# Nanobody variants against an Hpt domain-containing protein

Target, an Hpt domain-containing protein from Pseudomonadota: MSDNIEHLDLSALAELKEVMEEEFDILLETFLHDSAERVIQIKEAMKAQDAEALSRAAHSFKGSCTNIGVPILAKLCMEAEQKGKQNDLEGIEELVGSIEQSFTQVTQLLKEHLS

Starting nanobody, numbered sequentially along the chain: QVQLVESGGGLVQPGGSLRLSCAASGFTFDPDYNQLMGWFRQAPGQGLEAVAAIFWGGGGGYYADSVKGRFTISRDNSKNTLYLQMNSLRAEDTAVYYCAAIRWRISPGLTVKKYWGQGTLVTVSS

The predicted pose of the binder on its target:
Amino acid sequence: MSDNIEHLDLSALAELKEVMEEEFDILLETFLHDSAERVIQIKEAMKAQDAEALSRAAHSFKGSCTNIGVPILAKLCMEAEQKGKQNDLEGIEELVGSIEQSFTQVTQLLKEHLS
Amino acid sequence: QVQLVESGGGLVQPGGSLRLSCAASGFTFDPDYNQLMGWFRQAPGQGLEAVAAIFWGGGGGYYADSVKGRFTISRDNSKNTLYLQMNSLRAEDTAVYYCAAIRWRISPGLTVKKYWGQGTLVTVSS
């Protein structure tokens, strides 16, 4: 219960839903599709040891997470962005695993709130 | 200030293709906002249906199930233009197609701005 709330900022999402009205569902669906692509890009950058590509993908993903109200995933993306900027990929596999896990949880929780 | 102008609609046979364009003015990248552009359509006697949407700078787009695999949304940031490539068109795709742009931010306060074009008619008929 409380762990699920930490993955989503429910207050921010509720306000966004009220203002977006009919467009809220396509906003969330677009976020989920874009995010799946970002996770793939981050994994590919890790496999290629491409710190610049990692930083770019994580930066973009962090921005959309922040503005949709998924703070844990946004924080993980910020950490990945920083590692890419520093050209320091030590521990990146664990961090990317955490990003994947958080995205899975966010996807499940958002789908529960869509229906 | 923000203006969206659609073009590229017309009459086409089933199985044909069209490319819609949406020229945007006044809707440019703003790092303080999340930004989305998309295509919506309205068939005669029907409600408004979301077709496809893409985030500013996003890699892939969202597509309604009815158009997946046939339509491709894309954006050229240098021309500030949104596109919808429509292939394998069907009679059911006949509608007025609207371009939409949405920007929002949650902080420091929730702000949402929505902008709509005037629409372009697509008719798929023999």

All structures and effects on binding described here are computed predictions rather than measurements.

Round 1. With aspartate in place of Asn34 (CDR1) and glutamate in place of Gly59 (CDR2), the binder is predicted to bind more tightly. The binder's Asp34 still rests against the target's Asn67 and adds a hydrogen bond to it. Where glycine only grazed the target, Glu59 lies against its Glu37 and Gln41 and makes a backbone hydrogen bond to the target's own Asp34. Although the binder's Phe40 and Ile106 lose contacts, both mutations are carried forward; their separate contributions are unknown.

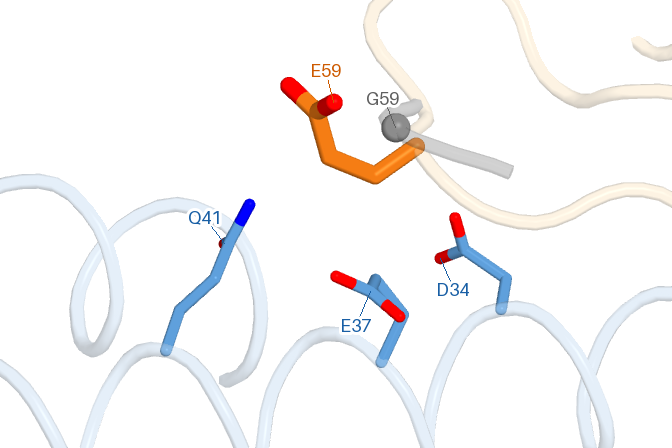
Glutamate (orange) in place of Gly59 (gray), with the target's Asp34, Glu37 and Gln41 in blue. Dashes in these pictures mark polar contacts in a single prediction; the description keeps to bonds found in a majority of the models.

Round 2. Valine in place of Glu59 improves predicted binding and enters the running best. It preserves the glutamate's contacts and also reaches the target's Arg38. A compact, uncharged side chain probably suits this helical surface better than a carboxylate close to the target's acidic Asp34 and Glu37.

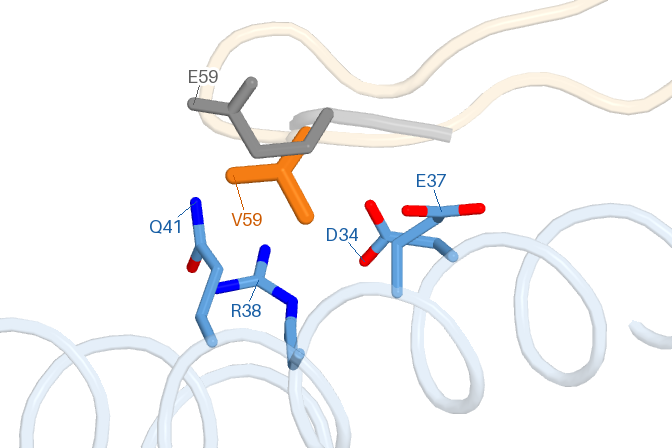
Valine in place of Glu59, with the target's Asp34, Glu37, Arg38 and Gln41.

Round 3. Tyrosine in place of Leu36 (CDR1) is predicted to be very harmful. Leucine sits against the target's Leu27 and Thr30, whereas tyrosine meets only Leu27. The binder's Val59 and Tyr62 also part from the target's Arg38 and His33, respectively, suggesting that the larger ring displaces CDR2.

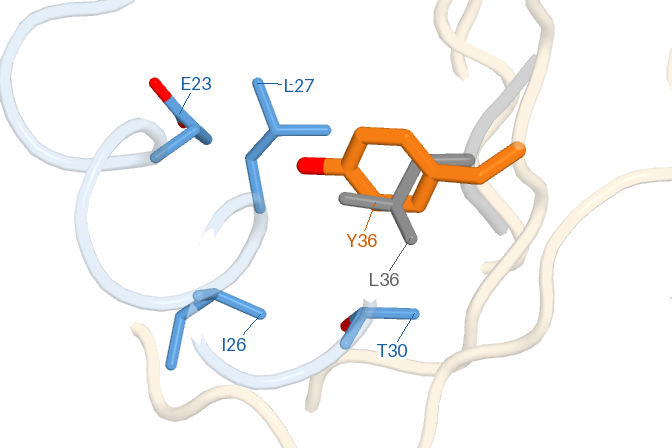
Tyrosine in place of Leu36, with the target's Glu23, Ile26, Leu27 and Thr30.

Round 4. Tyrosine in place of Phe55 (CDR2), together with leucine in place of Lys114 (CDR3), greatly reduces predicted binding. Phe55 nestles among the target's Leu27, Thr30, Phe31 and Asp34, but tyrosine retains only Thr30 and Phe31. Lys114 forms salt bridges with the target's Glu21 and Glu23, leans on Met20 and hydrogen-bonds to its backbone; uncharged leucine makes no lasting contact. The binder's Asp34 also loses its hydrogen bond. Either mutation could account for the decline.

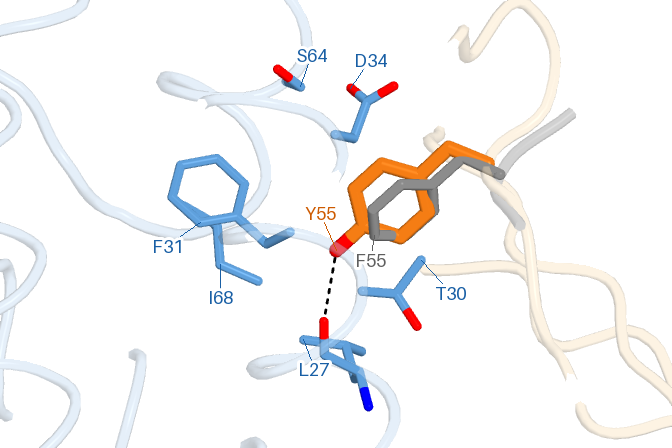
Tyrosine in place of Phe55, with the target's Leu27, Thr30, Phe31 and Asp34.

Round 5. A variant with glutamine in place of Leu36 and tryptophan in place of Tyr62 (CDR2) underperforms the running best by a wide margin in silico. Glutamine keeps leucine's partners and adds a hydrogen bond to the target's Thr30. Tryptophan, like tyrosine, covers the target's Glu29, Thr30 and His33, but misses Ile26. Elsewhere in the binder, Ile106 gains contacts and Asp34 loses its hydrogen bond. Burying a polar amide may cost more than the new bond repays, although tryptophan's bulk could also be responsible.

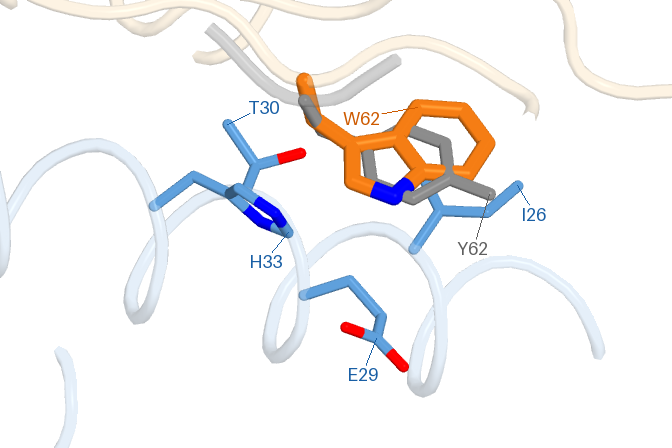
Tryptophan in place of Tyr62, with the target's Ile26, Glu29, Thr30 and His33.

Round 6. Combining tyrosine in place of Phe55 with threonine in place of Val112 (CDR3) is predicted to be severely damaging. In the running best, Val112 touches the target's Val19 and Met20, so each mutation adds a hydroxyl group at a largely nonpolar contact. That may be the cause, but the modelled complex is too uncertain for its contacts to be read.

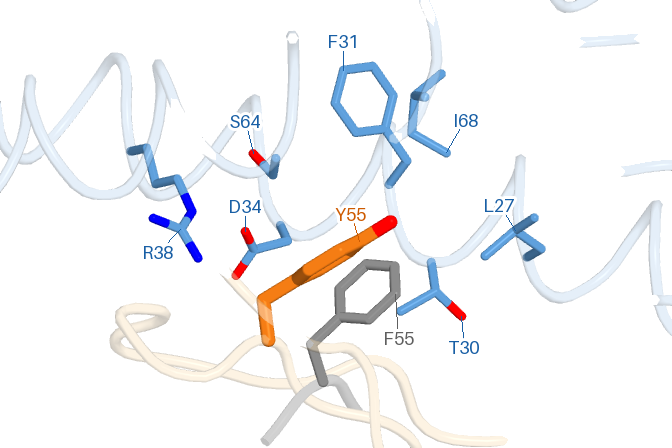
Tyrosine in place of Phe55, with the target's Leu27, Thr30, Phe31, Asp34 and Arg38.

Round 7. With aspartate in place of Val59 and glutamine in place of Gly61 (CDR2), the nanobody is predicted to bind far more weakly. Gln61 gains a backbone hydrogen bond to the target's His33, which glycine only skimmed. Asp59, however, scarcely reaches the helix that valine held, perhaps repelled by the target's Asp34 and Glu37. The binder's Asp34 loses its hydrogen bond, and new contacts from its Ile106 and Lys114 do not compensate.

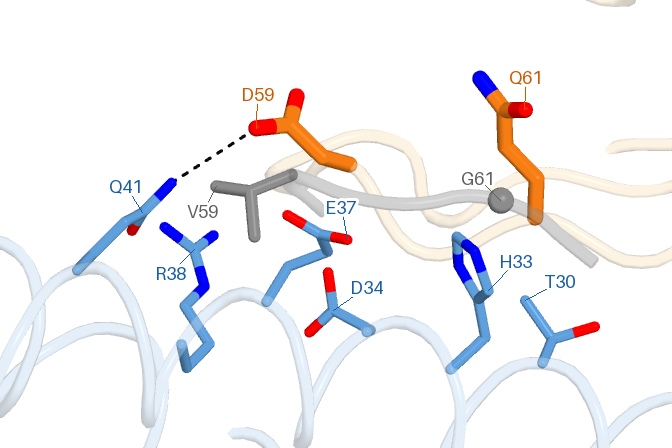
Aspartate in place of Val59 and glutamine in place of Gly61, with the target's His33, Asp34, Glu37 and Arg38.

Round 8. Serine in place of both Ala53 (CDR2) and Val59 reduces predicted binding. Ser53 keeps alanine's contact with the target's Ile26 and adds a hydrogen bond to Thr30. Ser59 exchanges valine's packing against the target's Arg38 and Gln41 for hydrogen bonds. Such bonds must compete with water, which may explain why adding them does not help.

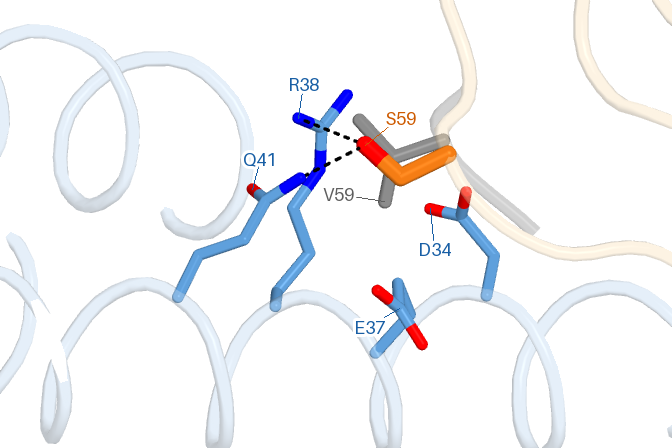
Serine in place of Val59, with the target's Asp34, Glu37, Arg38 and Gln41.

Round 9. Threonine in place of Phe55 and arginine in place of Gly60 (CDR2) are together predicted to be highly damaging. Threonine hydrogen-bonds to the target's Asp34 but gives up the ring's contacts with Leu27, Thr30 and Phe31. Arg60 hardly engages the target, and the backbones of positions 59 and 60 both lose their bonds to its Asp34. The loop appears to be unseated, whether by removing the ring or by replacing a flexible glycine.

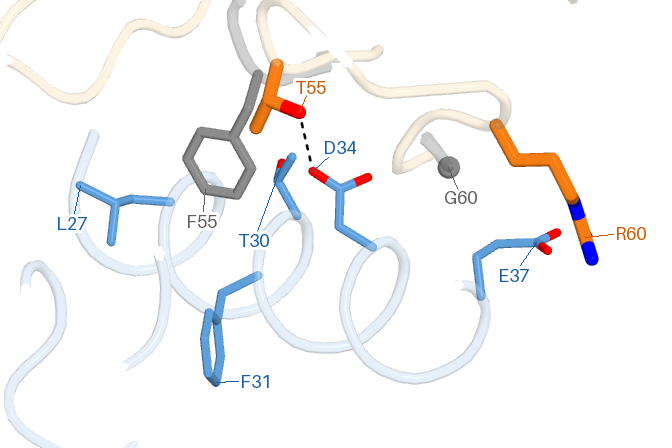
Threonine in place of Phe55 and arginine in place of Gly60, with the target's Leu27, Thr30, Phe31, Asp34 and Glu37.

Round 10. Asparagine in place of Val59 underperforms in silico. Its backbone still bonds to the target's Asp34, but the packing against Glu37, Arg38 and Gln41 disappears, as does the hydrogen bond from the binder's Gly60. The polar amide seems a poor substitute for valine's branched hydrocarbon.

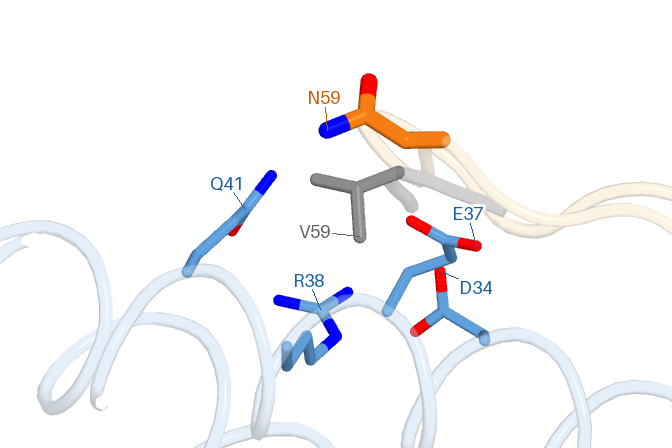
Asparagine in place of Val59, with the target's Asp34, Glu37, Arg38 and Gln41.

Round 11. Glycine in place of Val59, a return to the starting residue, is predicted to be harmful. As with asparagine, only the backbone bond survives at this position, and the neighbouring Gly60 loses its own. The binder's Ile106 gains contacts, while Lys114 loses its salt bridge to the target's Glu21. Valine may therefore both supply packing and steady the glycine-rich loop.

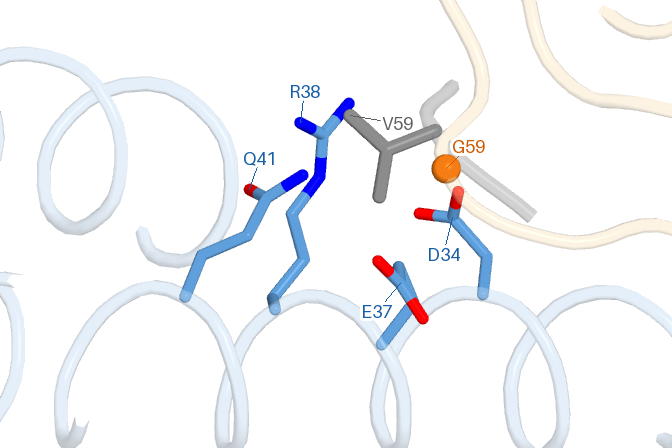
Glycine in place of Val59, with the target's Asp34, Glu37, Arg38 and Gln41.

Round 12. With phenylalanine in place of Leu36 and isoleucine in place of Tyr62, predicted binding is sharply reduced. Isoleucine keeps all of tyrosine's partners, but Phe36 loses the target's Thr30. The binder's Phe55 and Val59 also disengage from the target's Asp34, and Val59 from Arg38. The resemblance to round 3 suggests crowding by a ring at position 36, though isoleucine may contribute.

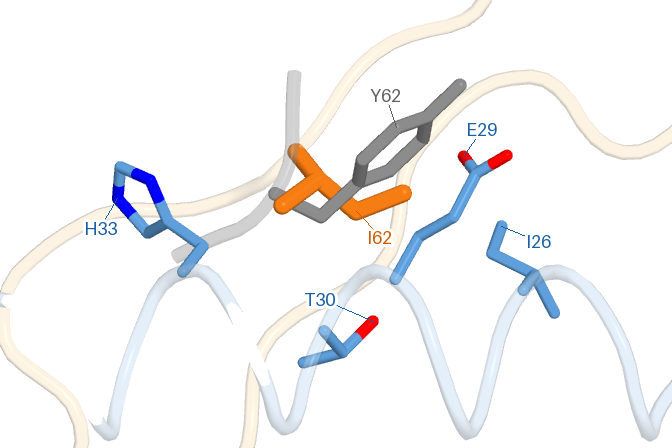
Isoleucine in place of Tyr62, with the target's Ile26, Glu29, Thr30 and His33.

Round 13. Asparagine in place of Tyr62 leaves predicted binding essentially unchanged, and the running best keeps tyrosine. Asparagine loses the target's Ile26 but stays against Glu29, Thr30 and His33, hydrogen-bonding to the latter two. These bonds may offset both the reduced packing and the loss of Lys114's salt bridge to the target's Glu21.

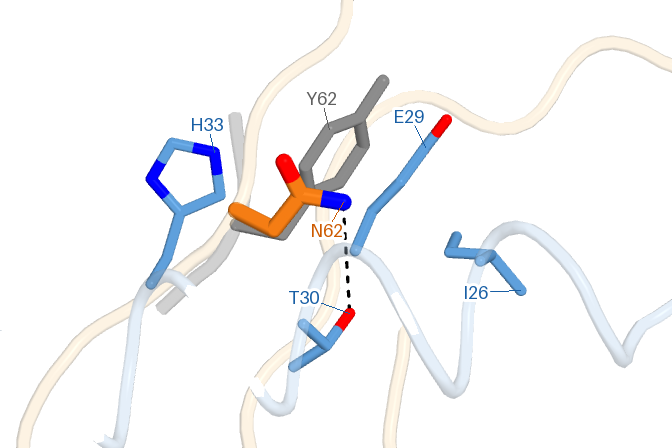
Asparagine in place of Tyr62, with the target's Ile26, Glu29, Thr30 and His33.

Round 14. Isoleucine in place of Gln35 (CDR1) is predicted to be advantageous and is retained. Neither residue touches the target consistently, so direct contacts do not explain the gain. The binder's Trp104 now rests against the target's Asn67, which hints at an indirect effect on CDR3.

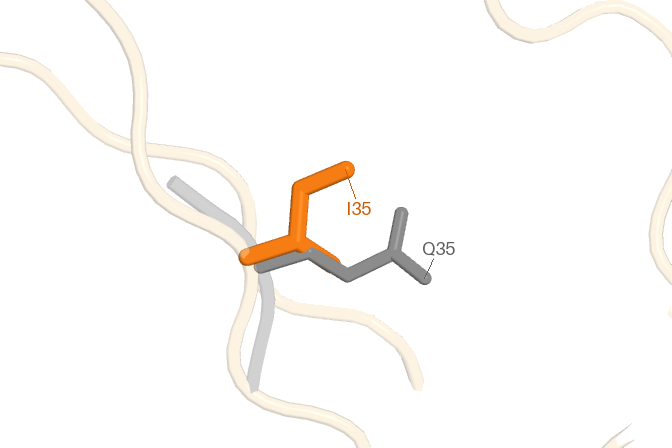
Isoleucine in place of Gln35, with no target residue near enough to show.

Round 15. Tyrosine in place of Ala53 yields a variant predicted to bind more weakly. Despite its size, the ring touches only the target's Ile26, as alanine did, while the binder's Tyr62 loses that contact. The two tyrosines probably compete for limited space.

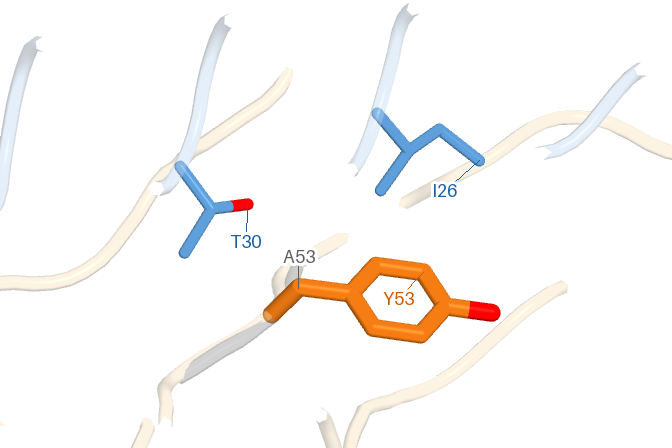
Tyrosine in place of Ala53, with the target's Ile26 and Thr30.

The best design overall is that of round 14, which far outperforms the start in silico. It carries aspartate in place of Asn34, isoleucine in place of Gln35 and valine in place of Gly59.

Final sequence: QVQLVESGGGLVQPGGSLRLSCAASGFTFDPDYDILMGWFRQAPGQGLEAVAAIFWGGVGGYYADSVKGRFTISRDNSKNTLYLQMNSLRAEDTAVYYCAAIRWRISPGLTVKKYWGQGTLVTVSS

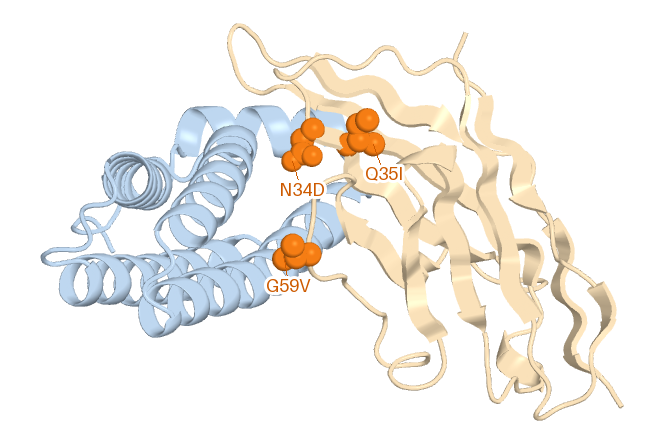
The final complex, with the target pale blue, the binder pale orange and the side chains that differ from the start as orange spheres.

The predictions favor a largely hydrophobic binder surface fitted closely to the target's helices. Leu36 and Phe55 cover the target's Leu27 and Thr30, with the small Ala53 beside them on Ile26. Valine is the best residue tried at position 59, where it meets the target's Glu37, Arg38 and Gln41 and joins Gly60 in backbone bonding to the target's Asp34. Position 62 accepts tyrosine or asparagine, and isoleucine is preferred to glutamine at 35.

In CDR3, Ile102, Trp104, Ile106, Leu110 and Val112 cover a patch that includes the target's Leu16, Val19, Met20 and Ile68, while Lys114 supplies a positive charge for its Glu23. None of these binder residues is mutated alone, so their importance rests mainly on modelled contacts.

The predictions disfavor aromatic rings at binder positions 36 and 53, and glycine or polar side chains at 59. Paired mutations also argue for caution in replacing Phe55, Gly60, Val112 or Lys114. Against this target, preserving close packing is generally favored over adding hydrogen bonds.